Target, bacterial holo-[acyl-carrier-protein] synthase: MIKGIGVDIIDIPRIKKMISGEGRFVEKIYSQNEIRYCQSKYRKEVHYAARFAAKEAFFKALGTGWRYGMKWQDISVEHDELGKPEIKLTGKTLENFNKNQCSHIHLSITHTKEYAAAVVVIE

Starting antibody Fv, heavy and light variable domains: VH: EVQLVQSGAEVKKPGASVKVSCKASGYTFTDYEISWVRQAPGQRLEWMGYINPKNGKTKYNEKFTGRVTITRDTSASTAYMELSSLRSEDTAVYYCARTFPTVRGAPDYDVYYWGQGTLVTVSS VL: DIQMTQSPSSLSASVGDRVTITCRASQDIFIFLNWYQQKPGKAPKLLLYYAASLQSGVPSRFSGSGSGTDYTLTISSLQPEDFATYFCQQYLSAPETFGGGTKVEIK

Predicted structure:
């Protein structure tokens, strides 16, 4: 049963500006795994933007609002053995996800030169 | 219980300096930044700067450049804010606040705690 | 610097009313926004962080929403103890900046 769906689109140049700053944006939003992955890429801003959109789409799909202890770093976009992006949850965000009797997270990401978009389906 | 206890009210003359203390308890002092904020009568809050108590690094609001110094003593779990060359418009309640974690992976919920405020009055 | 503009500057409402306060940033702050309640002579009390995350001990009648430059604090059913000034704070970039506040008065 689909519990929720979320979609988000984000301006890549805006993310590029934010990631070039003092690092507070990056350290507060992204997991360490995501930072290592994105920093290894030629167009870092594309990969950061895609992950930001995925996290926003996840929160929209969850629909419960904030629960005590949840944080954006808990939602990590990683890759399966085939290289497909997937969301892994940790911490209080994972606990909240399980409490809402959710079981699966489906993620799809796309981008153009200027925008990244993500769709998340939770069941 | 997280607490930030500030030093008492002060009355100063123009041109003097004031040093306000902020003693933290109930948590590991070096795990969270301490920010300083002031509120003049009837006005909005104004951010002055912060310190990372783990390494002593600071960032200041440029409005106060040259006049504000934020320091800490980790052995006393205490942060300090010193404002020099005081003017009458520096009359305000000065607050310290615990804000962001200094280490990755530390809890970032339930992080914001404020001291009780310190009234600094600058008058001739 | 990122300017924060709140509206309204004040409002009057009855117990039980739904109250909505908005905060607009001069540029995208990516949900790095706090909401505070402040009563006369007291330090600010954090209500919400990350725009919508409820601080421990804060009643569930308080909620937040928004993204980008536009953010909203909602009190779903106003209580007598909610008489106070409410303001937002962006903490994306230094200098951190605060809204001018919204004074909520109970009719």
């Amino acid at each position: 049963m689909i519990k929720g769906i979320g979609v988000d689109i984000i301006d890549i140049p805006r993310i590029k500006k934010m990631i070039s700053g003092e690092g507070r944006f990056v350290e507060k939003i992204y997991s360490q795994n995501e930072i290592r992955y994105c920093q290894s890429k030629y167009r870092k801003e594309v990969h950061y933007a895609a992950r930001f959109a995925a996290k926003e789409a996840f929160f929209k799909a969850l629909g419960t609002g904030w629960r005590y202890g949840m944080k954006w770093q808990d939602i990590s976009v990683e890759h399966d053995e085939l290289g497909k992006p997937e969301i892994k949850l940790t911490g209080k965000t994972l606990e909240n996800f399980n409490k809402n009797q959710c079981s699966h997270i489906h993620l799809s990401i796309t981008h153009t030169k200027e925008y990244a978009a993500a769709v998340v389906v939770i069941e | 219980e997280v607490q930030l206890v500030q030093s008492g009210a002060e009355v100063k003359k123009p041109g003097a300096s004031v040093k306000v203390s902020c003693k933290a308890s109930g948590y590991t002092f070096t795990d969270y930044e301490i920010s300083w904020v002031r509120q003049a009568p009837g006005q909005r809050l104004e951010w002055m700067g912060y310190i990372n108590p783990k390494n002593g690094k600071t960032k200041y609001n440029e409005k106060f450049t040259g006049r504000v110094t934020i320091t800490r003593d980790t052995s006393a779990s205490t942060a300090y804010m010193e404002l020099s060359s005081l003017r009458s418009e520096d009359t305000a309640v000065y607050y310290c606040a615990r804000t962001f974690p200094t280490v990755r992976g530390a809890p970032d919920y339930d992080v914001y705690y404020w001291g009780q405020g310190t009234l600094v009055t600058v008058s001739s | 610097d990122i300017q924060m503009t709140q509206s309204p500057s004040s409002l009057s409402a009855s117990v039980g009313d739904r109250v909505t306060i908005t905060c607009r940033a001069s540029q995208d702050i990516f949900i790095f926004l706090n909401w505070y309640q402040q009563k006369p002579g007291k330090a600010p009390k954090l209500l919400l962080y990350y725009a919508a995350s409820l601080q421990s001990g804060v009643p569930s009648r308080f909620s937040g929403s928004g993204s980008g430059t536009d953010y909203t604090l909602t009190i779903s059913s106003l209580q007598p103890e909610d008489f106070a000034t409410y303001f937002c704070q962006q903490y994306l970039s230094a200098p951190e900046t605060f809204g001018g506040g919204t004074k909520v008065e109970i009719k």

The site on the target combines a helical surface, including Arg14, Met18, Phe25, Glu27, Lys28, Ile29, Phe52 and Trp72, with loops at Glu22 to Arg24 and Trp66 to Lys71. Antibody residues are labelled heavy or light, and unlabelled residues in contacts belong to the target. Numbering runs sequentially along each chain and follows no antibody scheme.

All structures, and the effect of every substitution, come from computational prediction rather than measurement. Each candidate is compared with the parent, the best design up to that point.

## Candidate 1: light Phe32 to Arg

Light Phe32, in CDR-L1, rests against Phe25, Lys28 and Ile29. The predicted effect of Arg on target engagement is a large reduction, and the parent is kept. The candidate cannot be placed reliably on the target. A likely reason is that a positive charge suits neither the hydrophobic neighbours nor Lys28.

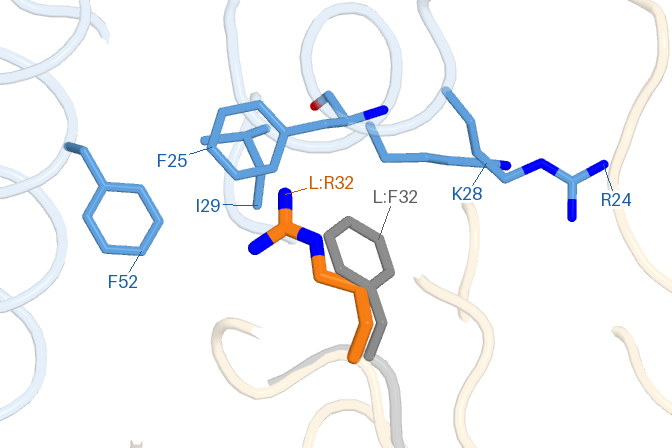
Light Phe32 to Arg, overlaid on the parent's pose near Phe25, Lys28 and Ile29, with the old side chain gray, the new one orange and target residues blue. Dashes in these pictures mark polar contacts in a single prediction; the text follows the consensus of the predictions, so the two can differ.

## Candidate 2: light Ser53 to Thr

Light Ser53, in CDR-L2, only grazes Trp66. In silico, Thr should leave affinity essentially unchanged, so the parent stays. Thr lies more fully against Trp66, but its added methyl group apparently contributes too little to matter.

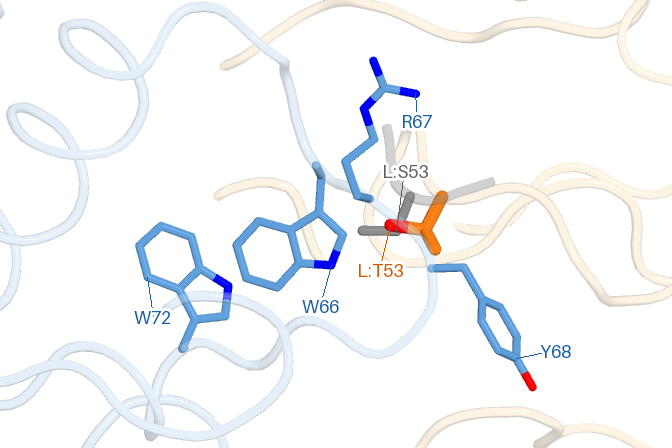
Light Ser53 to Thr beside target Trp66, Arg67, Tyr68 and Trp72.

## Candidate 3: heavy Phe100 to His

Consider His in place of heavy Phe100, a CDR-H3 residue lying against Arg24 and Lys28. Predicted affinity is raised, and this candidate becomes the parent. His keeps the contact with Arg24 and forms a hydrogen bond with Lys28, while light Tyr50 gains contact with Trp66. The imidazole probably suits this spot because it remains a flat ring yet, when neutral, can accept a hydrogen bond from lysine.

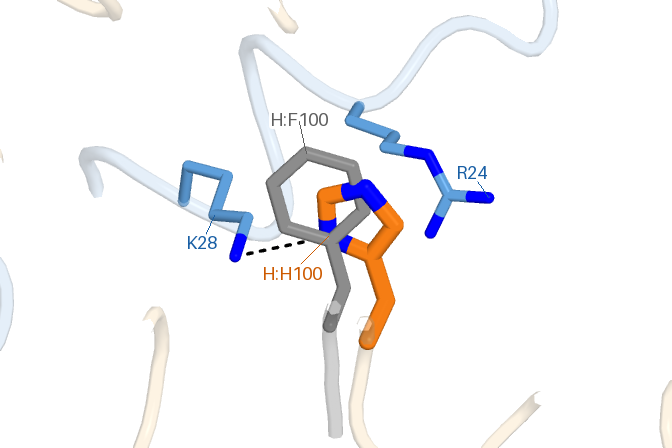
Heavy Phe100 to His with target Arg24 and Lys28.

## Candidate 4: heavy Arg104 to Leu

Heavy Arg104, in CDR-H3, hydrogen bonds to the backbone of Glu27 and Tyr30 and contacts Gln32. With Leu, modelled target engagement is reduced, and the substitution is dropped. Leu still touches Gln32, but its side chain has no hydrogen bond donors. Loss of the links to the target backbone is the likely cost.

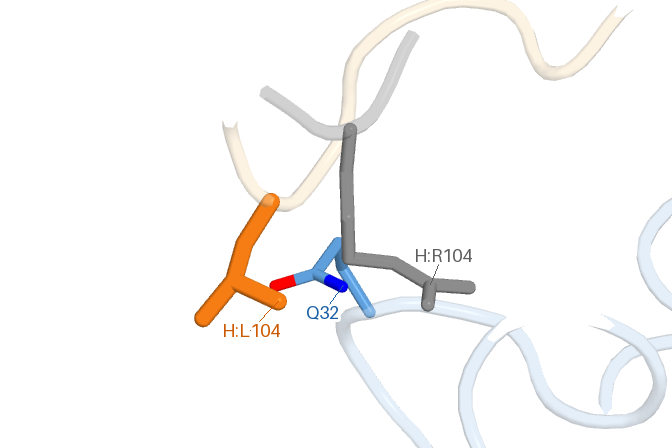
Heavy Arg104 to Leu near target Gln32, with the parent overlaid on the new pose.

## Candidate 5: light Ser53 to Asn

In the current parent, light Ser53 sits against Trp66. In silico, Asn should raise affinity, and it is carried forward alongside heavy His100. Asn hydrogen bonds to the backbone of Trp66, Tyr68 and Gly69 and contacts Arg67. Elsewhere, light Phe30 gains a backbone hydrogen bond to Trp72 and light Tyr50 meets Lys71, while light Leu92 loses contact with Phe25. An amide both donates and accepts hydrogen bonds, and it appears to reach loop backbone that the shorter hydroxyl side chains of Ser and Thr do not.

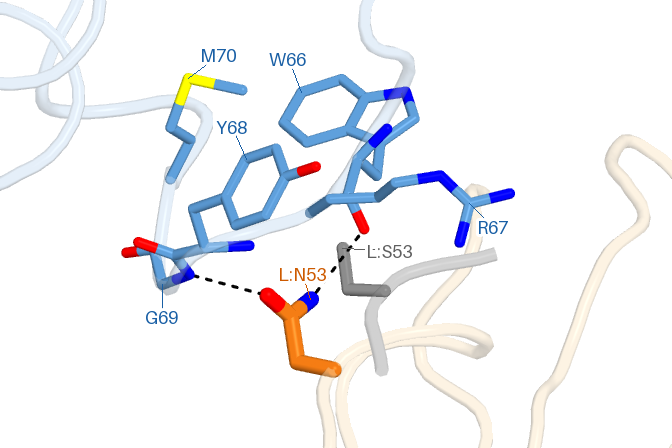
Light Ser53 to Asn beside the target loop from Trp66 to Met70.

## Candidate 6: light Tyr91 to Leu

Consider Leu at light Tyr91, a CDR-L3 residue in marginal contact with Lys28. Predicted affinity is lowered, and the parent is retained. Leu makes no persistent contact with the target. Heavy Asp110 gains contact with Lys28, but light Phe30 and light Phe32 lose their interactions with Trp72, and light Tyr50 loses Lys71. These indirect changes suggest that the tyrosine helps position the surrounding loops.

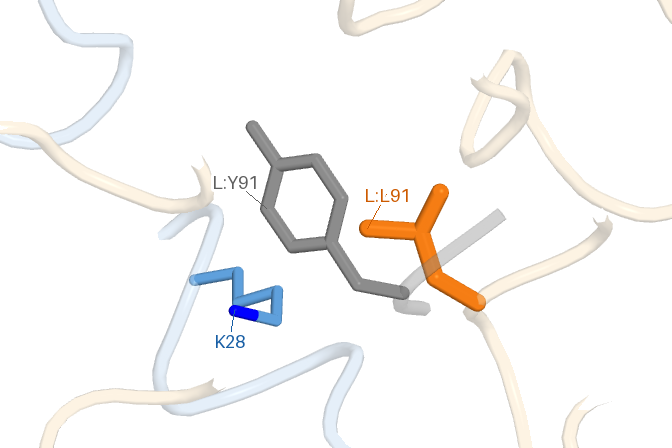
Light Tyr91 to Leu near target Lys28.

## Candidate 7: heavy Asp110 to Gln

Heavy Asp110, in CDR-H3, forms a salt bridge with Lys28. The computed effect of Gln is reduced engagement, so Asp remains. Gln finds no lasting partner on the target, and light Tyr50 loses Lys71, although light Leu92 regains Phe25. A neutral amide cannot replace the charge pairing, which probably explains the decline.

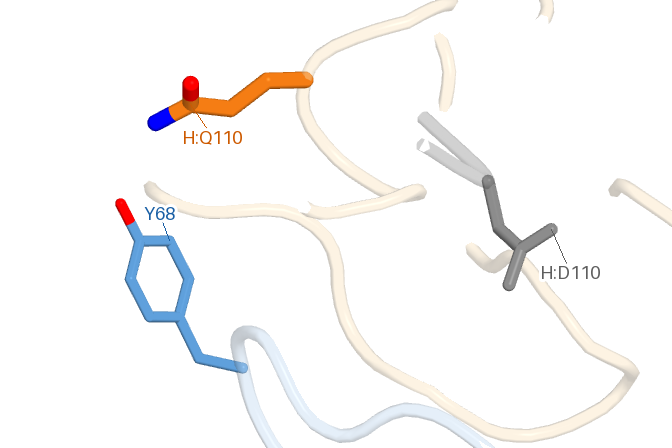
Heavy Asp110 to Gln near target Tyr68, with the parent overlaid on the new pose.

## Candidate 8: heavy His100 to Phe

Heavy His100 contacts Arg24 and hydrogen bonds with Lys28. In silico, restoring the original Phe should lower affinity sharply, and His is kept. Phe touches both residues but cannot form the hydrogen bond, and light Phe30 and light Phe32 lose their interactions with Trp72. Together with candidate 3, this suggests that the polar ring helps seat the wider interface.

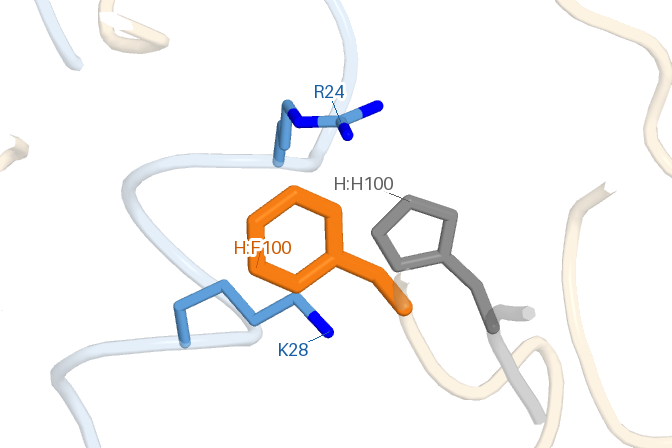
Heavy His100 to Phe with target Arg24 and Lys28.

## Candidate 9: light Phe32 to Arg

Consider Arg at light Phe32 in the current parent, where the ring contacts Lys28, Ile29 and Trp72. Predicted affinity is greatly lowered, and the parent is unchanged. As with candidate 1, no dependable binding arrangement emerges. The substitutions adopted since then evidently do not compensate for a charge in this largely hydrophobic spot.

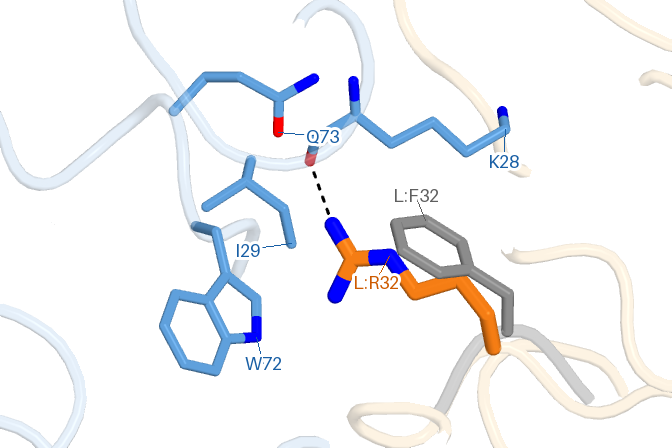
Light Phe32 to Arg among target Lys28, Ile29, Trp72 and Gln73.

## Candidate 10: light Phe30 to Leu

Light Phe30, in CDR-L1, nestles among Arg14, Met18, Phe25 and Phe52, and its backbone hydrogen bonds to Trp72. With Leu, predicted engagement falls steeply, so Phe stays. The candidate's position on the target is too uncertain to assign contacts. Hydrophobicity alone seems insufficient here, perhaps because a smaller, branched side chain cannot match the ring's fit against the target's phenylalanines.

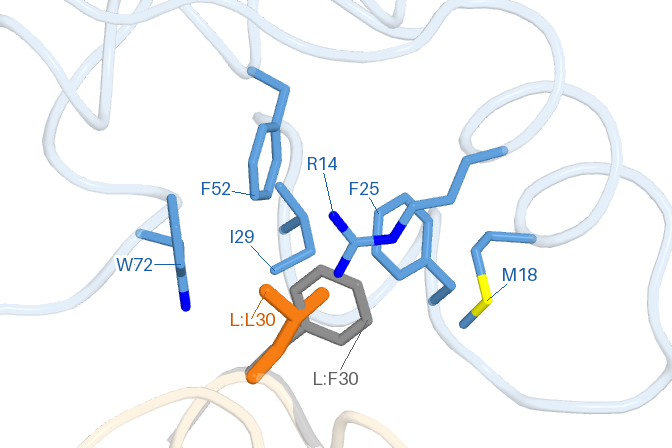
Light Phe30 to Leu, overlaid on the parent's pose among target Arg14, Met18, Phe25, Phe52 and Trp72.

## Candidate 11: heavy Lys59 to Gln

Heavy Lys59, in CDR-H2, forms a salt bridge with Glu22. In silico, Gln should lower affinity, and it is not adopted. Gln has no stable target contact. The hydrogen bonds from light Phe30 to Trp72 and from light Asn53 to Gly69 also disappear, as does the contact of light Tyr50 with Lys71. The charge pair may therefore help steady the whole Fv.

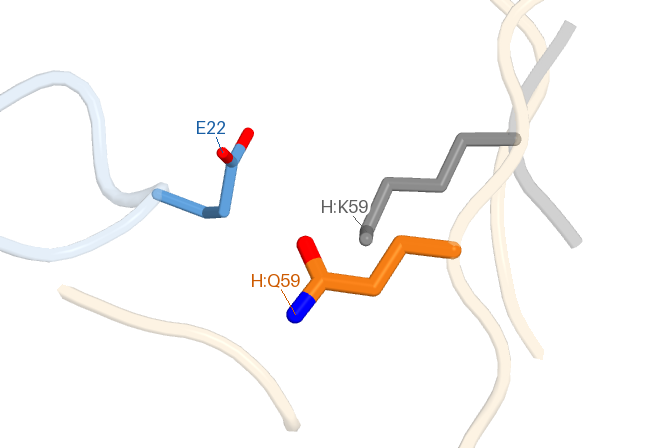
Heavy Lys59 to Gln near target Glu22.

## Candidate 12: heavy Tyr50 to Arg

Consider Arg at heavy Tyr50, a CDR-H2 residue that just brushes Arg24. Predicted affinity is neither raised nor lowered appreciably, and the parent stands. The new Arg lies close to the like-charged Arg24, and light Leu92 gains contact with Phe25. The contacts do not clearly explain why the expected repulsion is tolerated.

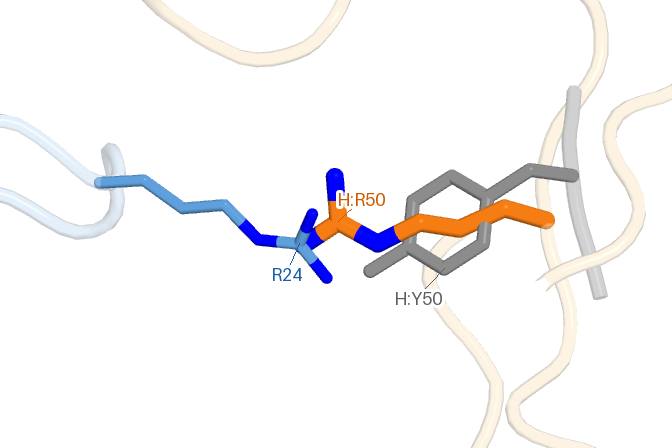
Heavy Tyr50 to Arg near target Arg24.

## Candidate 13: light Phe32 to Trp

Light Phe32 lies against Lys28, Ile29 and Trp72. The modelled effect of Trp is a large reduction in engagement, and Phe is retained. Trp keeps the Lys28 contact but loses Ile29 and Trp72, while light Leu92 gains Phe25. The indole is probably too bulky to sit where the phenyl ring does. Taken with the Arg results, this points to a requirement for both nonpolar character and a particular size.

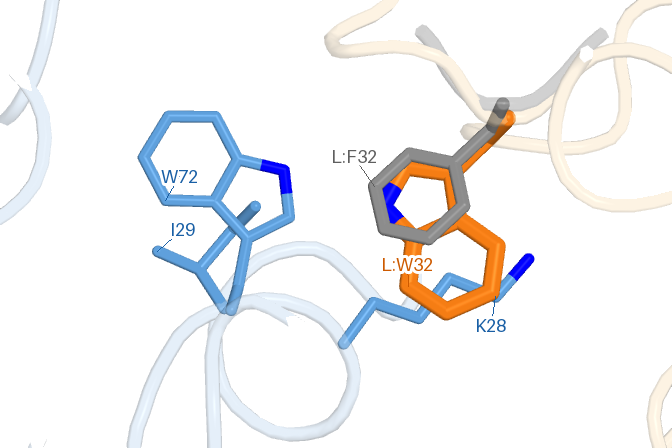
Light Phe32 to Trp with target Lys28, Ile29 and Trp72.

## Candidate 14: light Leu92 to Arg

Light Leu92, in CDR-L3, makes only glancing contact with Met18, Arg24 and Lys28. In silico, Arg should lower affinity greatly, and the parent is kept. No trustworthy model of the complex is obtained. A long, positive side chain may be hard to accommodate near Arg24 and Lys28, even where the original residue contributes little direct contact.

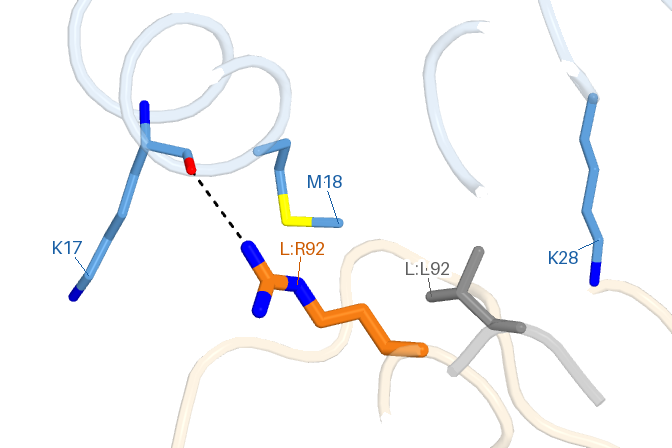
Light Leu92 to Arg near target Lys17, Met18 and Lys28.

## Candidate 15: light Phe30 to Asn

Consider Asn at light Phe30, which contacts Arg14, Met18, Phe25 and Phe52 and bonds to Trp72 through its backbone. Predicted affinity is far below the parent's, so the substitution is discarded. As with Leu, the candidate has no reliable placement. Both replacements remove the aromatic ring, and Asn would also put a polar group into a mostly hydrophobic pocket.

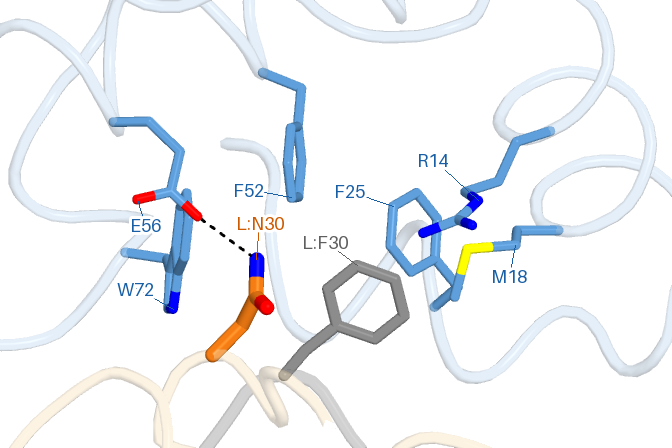
Light Phe30 to Asn among target Arg14, Met18, Phe25, Phe52, Glu56 and Trp72.

## Candidate 16: heavy Tyr109 to Glu

Heavy Tyr109, in CDR-H3, leans against Lys71. With Glu, predicted target engagement is improved, and this candidate becomes the parent. Glu preserves the contact and adds a salt bridge with Lys71. The gain probably comes from pairing with the lysine's charge while still lying along its side chain.

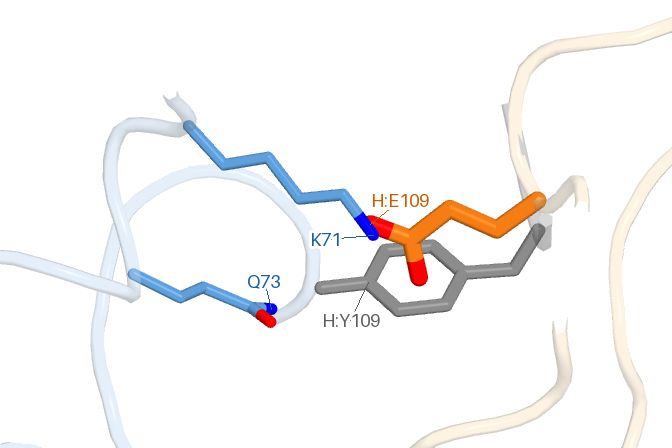
Heavy Tyr109 to Glu with target Lys71 and Gln73.

## Candidate 17: heavy Arg104 to Leu

In the new parent, heavy Arg104 still hydrogen bonds to the backbone of Glu27 and Tyr30 and touches Gln32. In silico, Leu should lower affinity substantially, and Arg stays. Leu contacts Glu27 and Gln32 without those bonds. The hydrogen bond from heavy His100 to Lys28 is also lost, along with one between the backbones of light Leu92 and Arg24. As in candidate 4, nonpolar contact seems unable to replace the arginine's anchoring role.

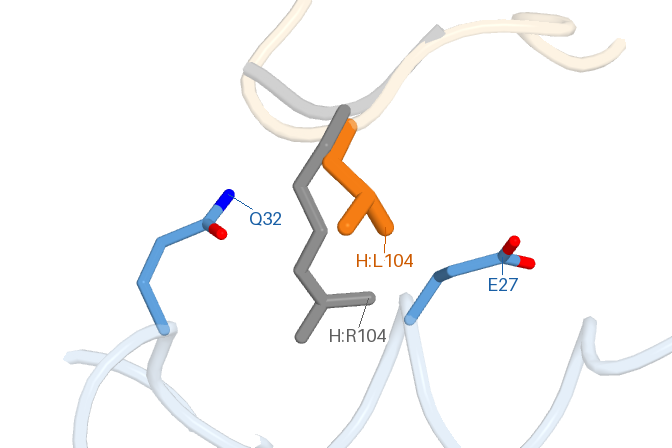
Heavy Arg104 to Leu near target Glu27 and Gln32, with the parent overlaid on the new pose.

## Final design

The best design overall is candidate 16, which carries heavy Phe100 to His, light Ser53 to Asn and heavy Tyr109 to Glu. It is predicted to bind far better than the starting Fv, with moderate confidence in the modelled interface.

Final sequence: VH: EVQLVQSGAEVKKPGASVKVSCKASGYTFTDYEISWVRQAPGQRLEWMGYINPKNGKTKYNEKFTGRVTITRDTSASTAYMELSSLRSEDTAVYYCARTHPTVRGAPDEDVYYWGQGTLVTVSS VL: DIQMTQSPSSLSASVGDRVTITCRASQDIFIFLNWYQQKPGKAPKLLLYYAANLQSGVPSRFSGSGSGTDYTLTISSLQPEDFATYFCQQYLSAPETFGGGTKVEIK

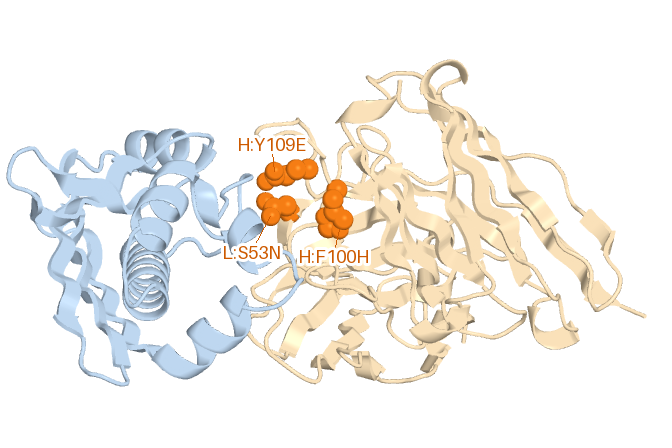
The final complex, with the target pale blue, the binder pale orange and side chains that differ from the start shown as orange spheres.

## What the target favors

The predictions favor a closely fitted aromatic core supplied by the light chain. Light Phe30 meets Met18, Phe25 and Phe52, and light Phe32 meets Lys28, Ile29 and Trp72. Phe is preferred over every replacement tried at either position. Light Tyr91 and light Leu92 are also best preserved, although the tyrosine's role appears indirect.

Around this core, the predictions favor polar side chains with specific partners. Heavy His100 hydrogen bonds with Lys28, while heavy Arg104 and light Asn53 bond to target backbone, the latter at Gly69 in the final model. Opposite charges pair heavy Glu109 with Lys71 and heavy Lys59 with Glu22, and Asp is preferred to Gln at heavy 110, near Lys28. Heavy Glu33 and light Asp28 form salt bridges with Arg24 and Arg14, but neither position is varied.

The predictions disfavor smaller nonaromatic residues at light 30, extra bulk at light 32, and positive charge at light 32 or 92. They also disfavor neutralizing the tested salt bridges or replacing the hydrogen bonding side chains at heavy 100 and 104 with nonpolar ones.